Editing a nanobody against a DUF503 domain-containing protein

The target is a DUF503 domain-containing protein from a Chloroflexota bacterium.

Target sequence: MPIGVLTLHLHLDWSTSLKDKRRAIRPLIQRLQREFNISVAEMDYLDDPRQALIACAHISNDANHTHRTLTKVARWVETHWGDGYIADERIELL

Starting nanobody, numbered sequentially along the chain: QVQLVESGGGLVQAEGSLRLSCLVSGDISSIEILGWYRQAPGKQREFVARINSEGKTIYADSVRGRFTISKDNSKKTLYLQMGSLQPEDTAVYYCRLVSEEIYWGQGTQVTVSS

Modelled complex:
Amino acid sequence: MPIGVLTLHLHLDWSTSLKDKRRAIRPLIQRLQREFNISVAEMDYLDDPRQALIACAHISNDANHTHRTLTKVARWVETHWGDGYIADERIELL
Amino acid sequence: QVQLVESGGGLVQAEGSLRLSCLVSGDISSIEILGWYRQAPGKQREFVARINSEGKTIYADSVRGRFTISKDNSKKTLYLQMGSLQPEDTAVYYCRLVSEEIYWGQGTQVTVSS
Repeated sequence: MPIGVLTLHLHLDWSTSLKDKRRAIRPLIQRLQREFNISVAEMDYLDDPRQALIACAHISNDANHTHRTLTKVARWVETHWGDGYIADERIELL
Repeated sequence: QVQLVESGGGLVQAEGSLRLSCLVSGDISSIEILGWYRQAPGKQREFVARINSEGKTIYADSVRGRFTISKDNSKKTLYLQMGSLQPEDTAVYYCRLVSEEIYWGQGTQVTVSS
């Protein structure tokens, strides 16, 4: 049973408050949930206004499908999220 | 099949300069974003710089003002001009391409001695 997790380490160098960060991160999470069949949560740096760690989980009966789905998520964030950049990313199949 | 080949790494003294290149080859429908990442021994990989299809650039704070990312679309080549190099810039530098898939190069070593 393939389960995959994409971890996105995001930087928002312009952000100076948690309010600024939430304005950027909350819509991103909501949009990812609408655009993809994934579970999404902010996992770390919760008190840091300039960083976020986002985890995206996907399950299917095909490991290649799960990997491609999570790759598409990472690509979508890179090309459509304008409030920052991906500092690092990693896909792990469980 | 898509390949990213980095070159231009090497040993340089502090305050020196290097220019990295990344040649993109293979069947690619589009080049949306090109970027540089680096990984020092015992550390996580970190973002350095990226450039999109329209030429807009983003830099990590640690390199802003010292590094310049650029590209030559006709040669399918990404560049990183690195100036005012310091020992903490020592790392393997990786090229990254965002297209229909995400591709990584093999990396090129940059070593800055004091």

Nothing here is measured: every structure and every effect on binding is a computed prediction.

When arginine 50 to asparagine in the nanobody's CDR2 and glutamate 100 to tryptophan in CDR3 are introduced together, predicted binding weakens. Neither the starting design nor this mutant settles reliably on the target, so there are no contacts to explain the result.

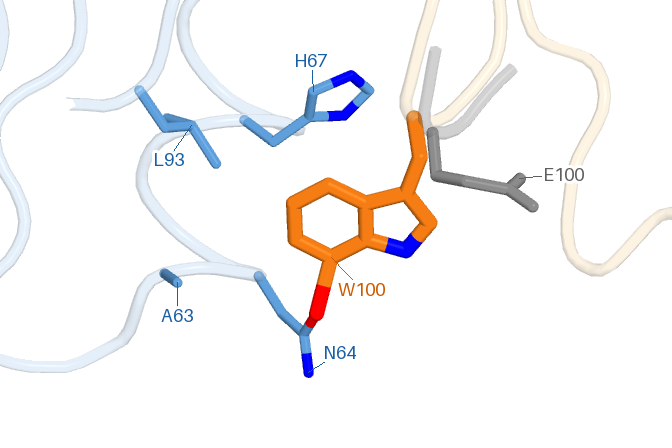
Glutamate 100 to tryptophan near target Ala63, Asn64, His67 and Leu93, with the old side chain gray, the new one orange and the target blue. Here and below, any dashes link polar atoms that lie close in one sampled model; the text follows the consensus of the predictions, so the two can differ.

The mutant with arginine 96 to tyrosine, in CDR3, is predicted to associate less readily than the parent sequence, which is still the starting design. An aromatic ring replaces a positive charge, but the placement remains too uncertain to say what either touches.

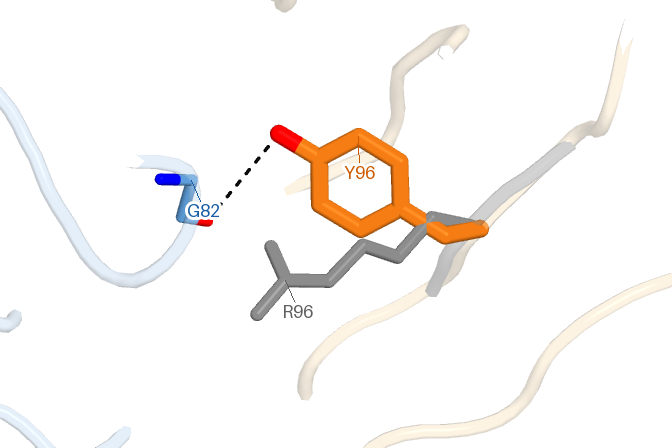
Arginine 96 to tyrosine near target Gly82.

With isoleucine 33 to asparagine in CDR1 and isoleucine 58 to tyrosine in CDR2, the nanobody is expected to bind more loosely. Both edits add polar groups, and with no dependable pose, neither can be singled out.

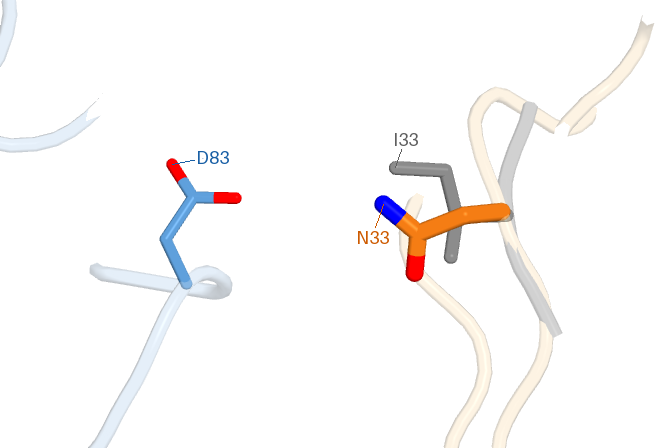
Isoleucine 33 to asparagine near target Asp83.

Arginine 50 to lysine and tyrosine 59 to alanine, both in CDR2, appear to improve predicted binding. A credible pose emerges, in which the nanobody's Lys50 forms a salt bridge with Glu78 on a target helix, while Ala59 makes no lasting contact. Lysine keeps the positive charge on a slimmer tip, which may fit better, but removing the tyrosine ring could matter too. Both edits enter the parent sequence.

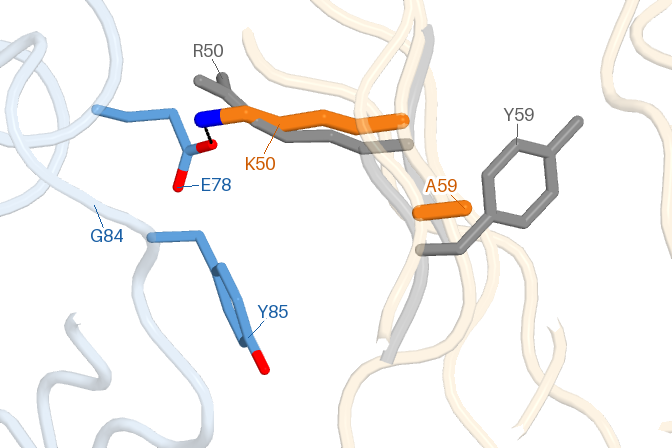
Arginine 50 to lysine and tyrosine 59 to alanine, with target Glu78, Gly84 and Tyr85.

When arginine 96 to asparagine is introduced, predicted binding is greatly weakened. In the parent sequence, Arg96 forms salt bridges with target Glu78 and Glu89; the mutant has no reliable pose. Asparagine is short and neutral, and since tyrosine also fared worse here, the positive charge probably matters.

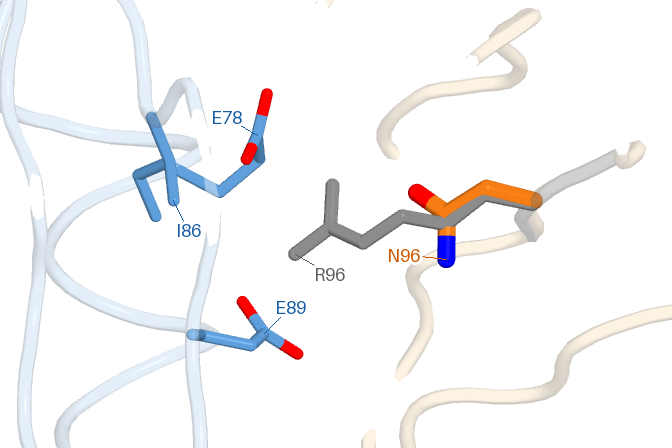
Arginine 96 to asparagine, with target Glu78, Ile86 and Glu89.

The mutant carrying valine 98 to threonine, in CDR3, is predicted to associate less readily. Val98 rests against target Arg75 and Glu78, charged residues whose carbon stems can still pack with a nonpolar neighbor. Threonine has nearly the same shape but swaps a methyl for a hydroxyl, and the pose becomes uncertain, suggesting that this spot prefers a greasy surface.

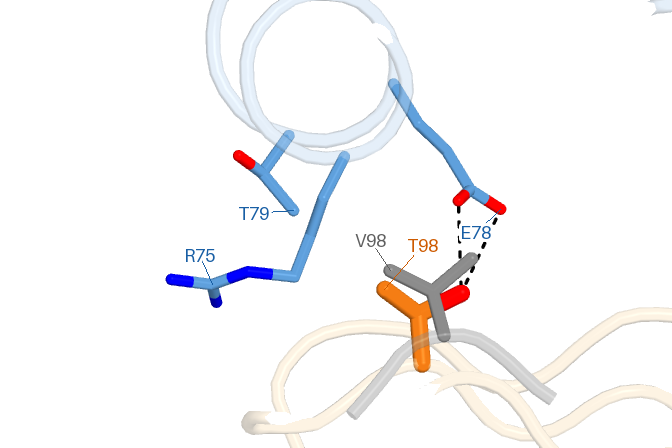
Valine 98 to threonine, with target Arg75, Glu78 and Thr79.

With glutamate 100 to tryptophan and isoleucine 102 to arginine, both in CDR3, the nanobody is expected to bind far more loosely. Glu100 only grazes target Arg75, while Ile102 lies against target Ala74 and Arg75. The mutant loses its defined pose. Added bulk or a new positive charge beside Arg75 could be responsible, but the edits cannot be separated.

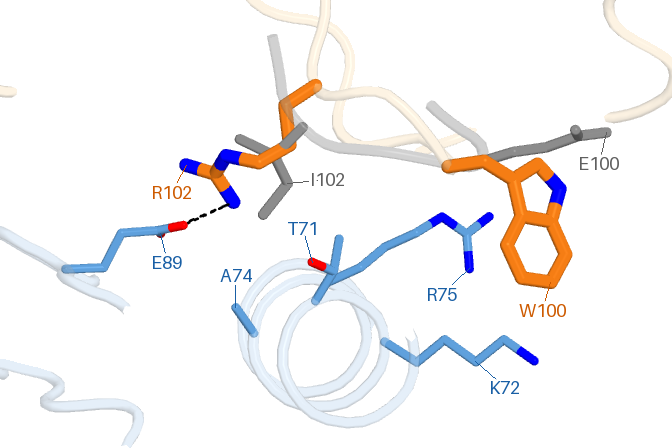
Isoleucine 102 to arginine and glutamate 100 to tryptophan, with target Thr71, Ala74 and Arg75.

Lysine 50 to asparagine appears to impair predicted binding. The salt bridge to target Glu78 goes, along with any dependable pose. Asparagine lacks both reach and charge, yet the starting arginine had both and gave no clear pose either, so charge alone is probably not enough.

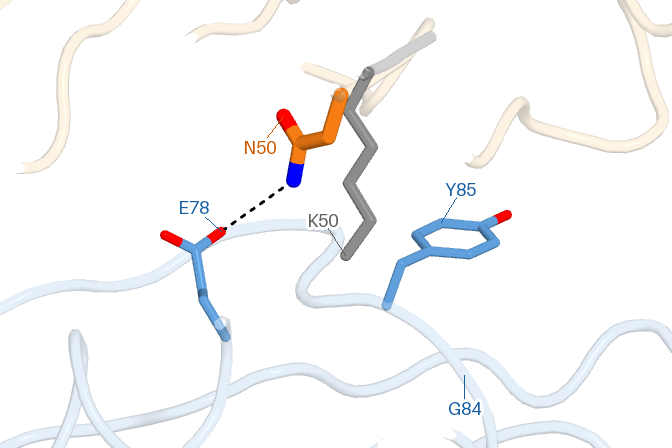
Lysine 50 to asparagine, with target Glu78, Gly84 and Tyr85.

When valine 98 to glutamine is introduced, predicted binding falls sharply. A longer, polar side chain replaces the one nestled against target Arg75 and Glu78, and the model no longer places the nanobody with confidence. Like threonine, this points to a preference for a compact nonpolar residue.

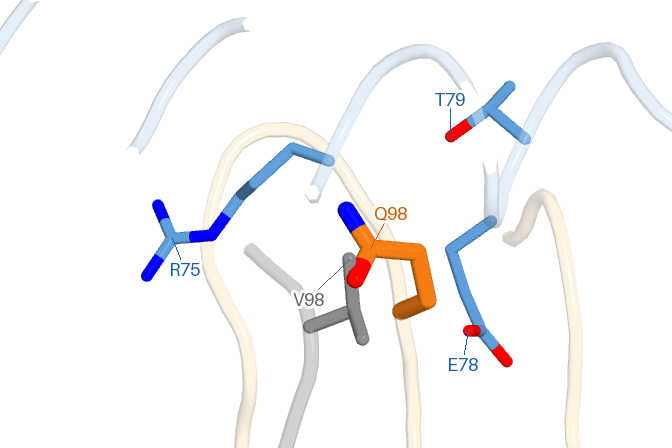
Valine 98 to glutamine, with target Arg75, Glu78 and Thr79.

The isoleucine 102 to tryptophan mutant is predicted to associate much less readily. Isoleucine's packing on target Ala74 and Arg75 gives way to an unresolved pose. Tryptophan is also hydrophobic, so its size is the likelier problem.

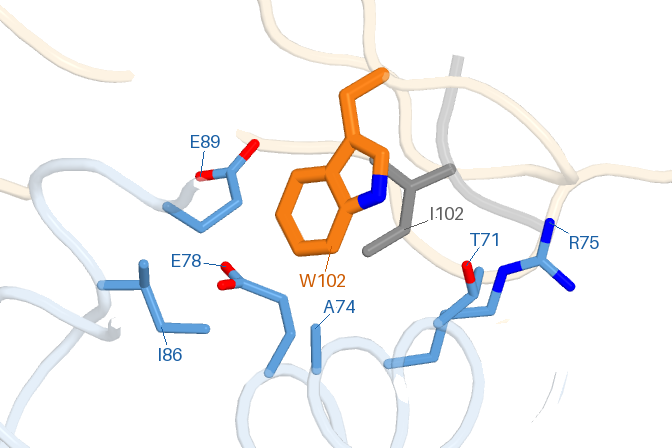
Isoleucine 102 to tryptophan, with target Ala74, Arg75 and Glu78.

With isoleucine 102 to valine, the nanobody is expected to bind more tightly. The shorter side chain gives up Ala74 and Arg75 and has no steady target partner, while the rest of the interface rearranges. The nanobody's Lys50 gains a hydrogen bond to the backbone of target Gly84, and its Ile58 packs on target Gly82 and Gly84. In exchange, its Ile33 leaves target Glu78, its Tyr37 loses a hydrogen bond to the target's Ile86 backbone, and its Arg45 loses a salt bridge to target Asp88. Less bulk at 102 may let CDR2 settle onto the glycine-rich loop, consistent with the poor showing of larger residues. Val102 joins the parent sequence.

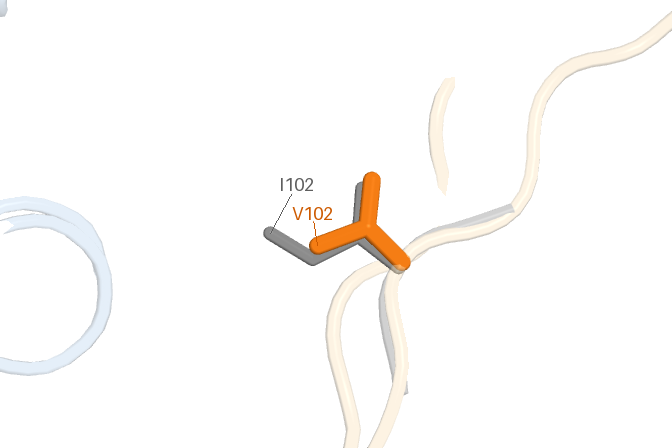
Isoleucine 102 to valine, with no target residue close enough to draw.

Glutamate 32 to aspartate in CDR1, combined with valine 98 to isoleucine, appears to impair predicted binding severely. In the rearranged interface, Glu32 and Val98 both lean on target Thr79. One edit shortens a side chain and the other enlarges one; either could explain why no trustworthy pose remains.

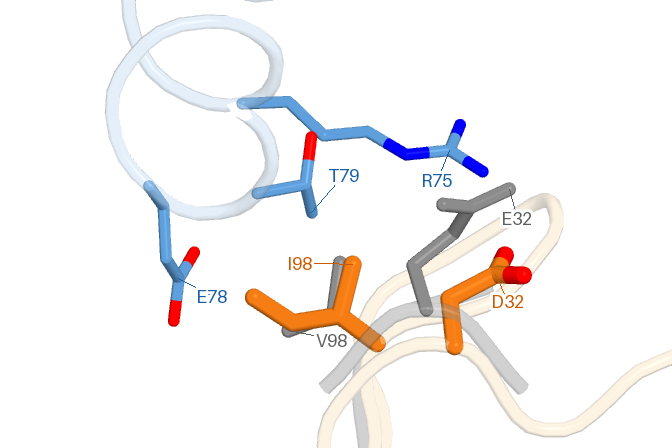
Valine 98 to isoleucine and glutamate 32 to aspartate, with target Arg75, Glu78 and Thr79.

When glutamate 32 to aspartate is introduced alone, predicted binding is again greatly weakened and the pose is lost. The charge is unchanged, so glutamate's extra methylene probably supplies the reach to pack on target Thr79. This edit could account for the previous result by itself, leaving isoleucine at 98 unjudged.

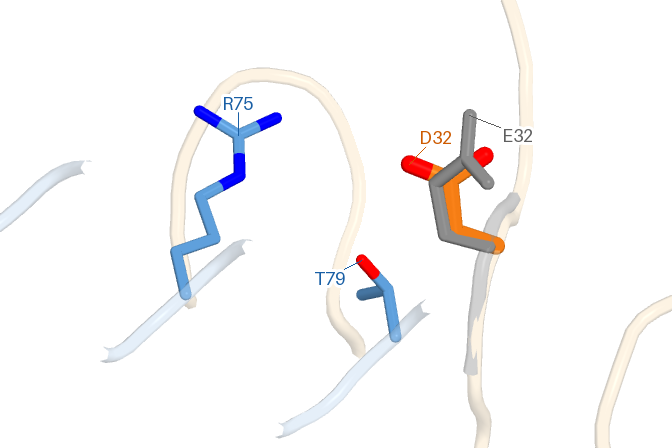
Glutamate 32 to aspartate, with target Arg75 and Thr79.

The mutant with glutamate 101 to lysine, in CDR3, is predicted to associate far less readily. Glu101 holds no persistent contact, so contacts do not explain why the pose dissolves. Reversing a charge near target Arg75 may create repulsion.

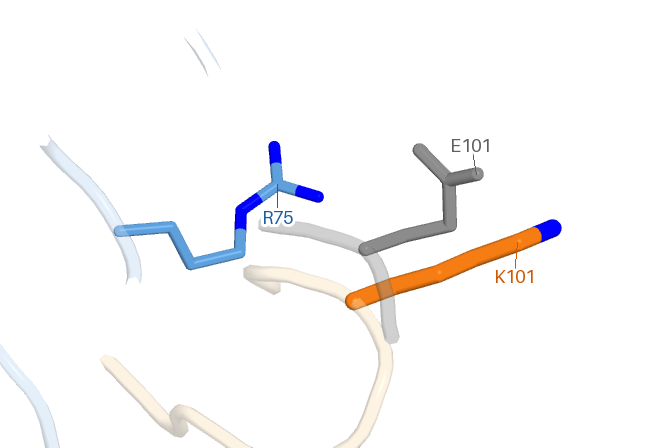
Glutamate 101 to lysine near target Arg75.

With isoleucine 33 to valine, the nanobody is expected to bind much more loosely. Ile33 packs on target Thr79, and removing one carbon leaves the docking uncertain. Thinner packing against the helix may contribute, at least with the rest of the sequence unchanged.

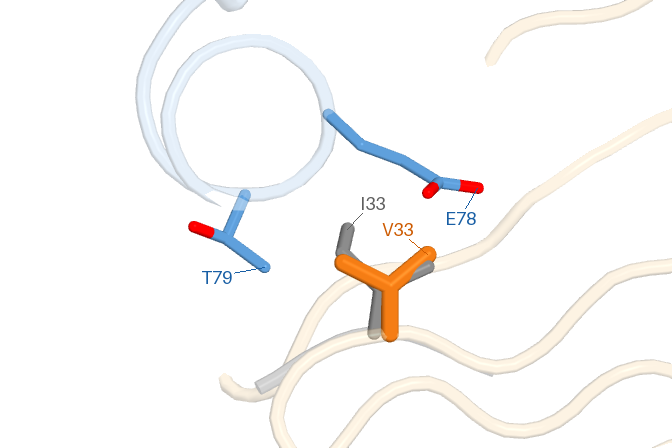
Isoleucine 33 to valine, with target Glu78 and Thr79.

Isoleucine 33 to valine together with serine 99 to phenylalanine, in CDR3, appears to leave predicted binding about the same. Here Val33 keeps the contact with target Thr79, the nanobody's Lys50 gains a hydrogen bond to the backbone of target Trp81, and its Val98 picks up target Glu78. Phenylalanine evidently offsets the cost of valine, yet like serine it has no steady target contact, so the effect is presumably indirect. The parent sequence is unchanged.

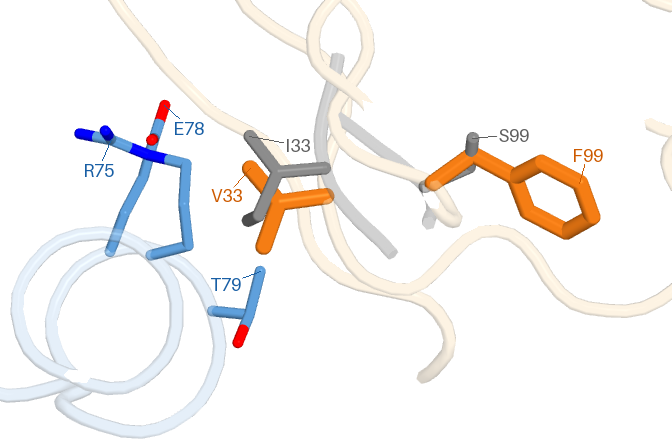
Isoleucine 33 to valine and serine 99 to phenylalanine, with target Arg75, Glu78 and Thr79.

When isoleucine 33 to leucine is introduced, predicted binding improves greatly. Leu33 keeps target Thr79 and also packs on Glu78, while the nanobody's Lys50 gains the hydrogen bond to the target's Trp81 backbone. Leucine is the same size as isoleucine but branches farther from the backbone, which probably spreads it better across the helix. The edit is kept.

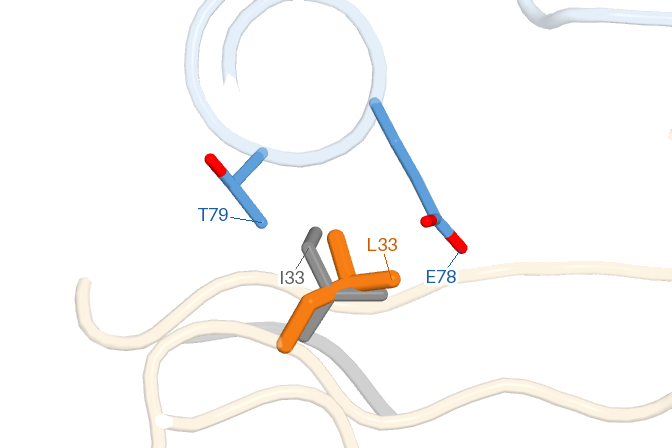
Isoleucine 33 to leucine, with target Glu78 and Thr79.

This last mutant is the best design, with a confidently modelled interface and far better predicted binding than the start. It carries isoleucine 33 to leucine, arginine 50 to lysine, tyrosine 59 to alanine and isoleucine 102 to valine.

Final sequence: QVQLVESGGGLVQAEGSLRLSCLVSGDISSIELLGWYRQAPGKQREFVAKINSEGKTIAADSVRGRFTISKDNSKKTLYLQMGSLQPEDTAVYYCRLVSEEVYWGQGTQVTVSS

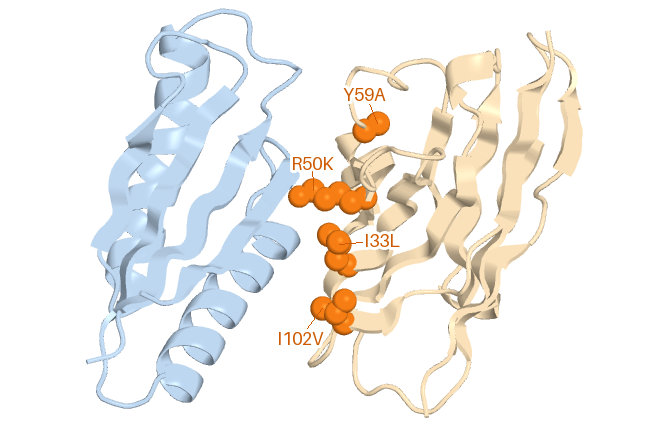
The whole final complex, with the target pale blue, the nanobody pale orange and side chains that differ from the start as orange spheres.

The predictions favor a binder that covers the target's helix at Glu78 and Thr79 and the loop that follows. On the nanobody, that means leucine at 33, a compact nonpolar valine at 98 and the full length of glutamate at 32, all against the helix. Arg96 pairs with target Glu78, despite lying near the like-charged Arg75. Lysine suits position 50, where it ends up donating hydrogen bonds to the backbone of target Glu78, Trp81 and Gly84.

Target Gly82 and Gly84 have no side chains and so allow a close approach: the nanobody's Ile58 packs on both, and its Lys56 hydrogen-bonds to the Gly82 backbone. Its Phe47, Ile58 and Ala60 give target Tyr85 nonpolar company. At the edge, its Asp61 forms a salt bridge with the target's Arg50 and a backbone hydrogen bond with target Asp13, though like charges also sit close there. These supporting positions were never edited alone, so their preferences are less certain.

The predictions disfavor removing the positive charge at nanobody positions 50 or 96, polar residues at 98, shortening 32, shortening 33 without a compensating edit, lysine at 101 and bulk at 102, where a small residue clear of the target does best.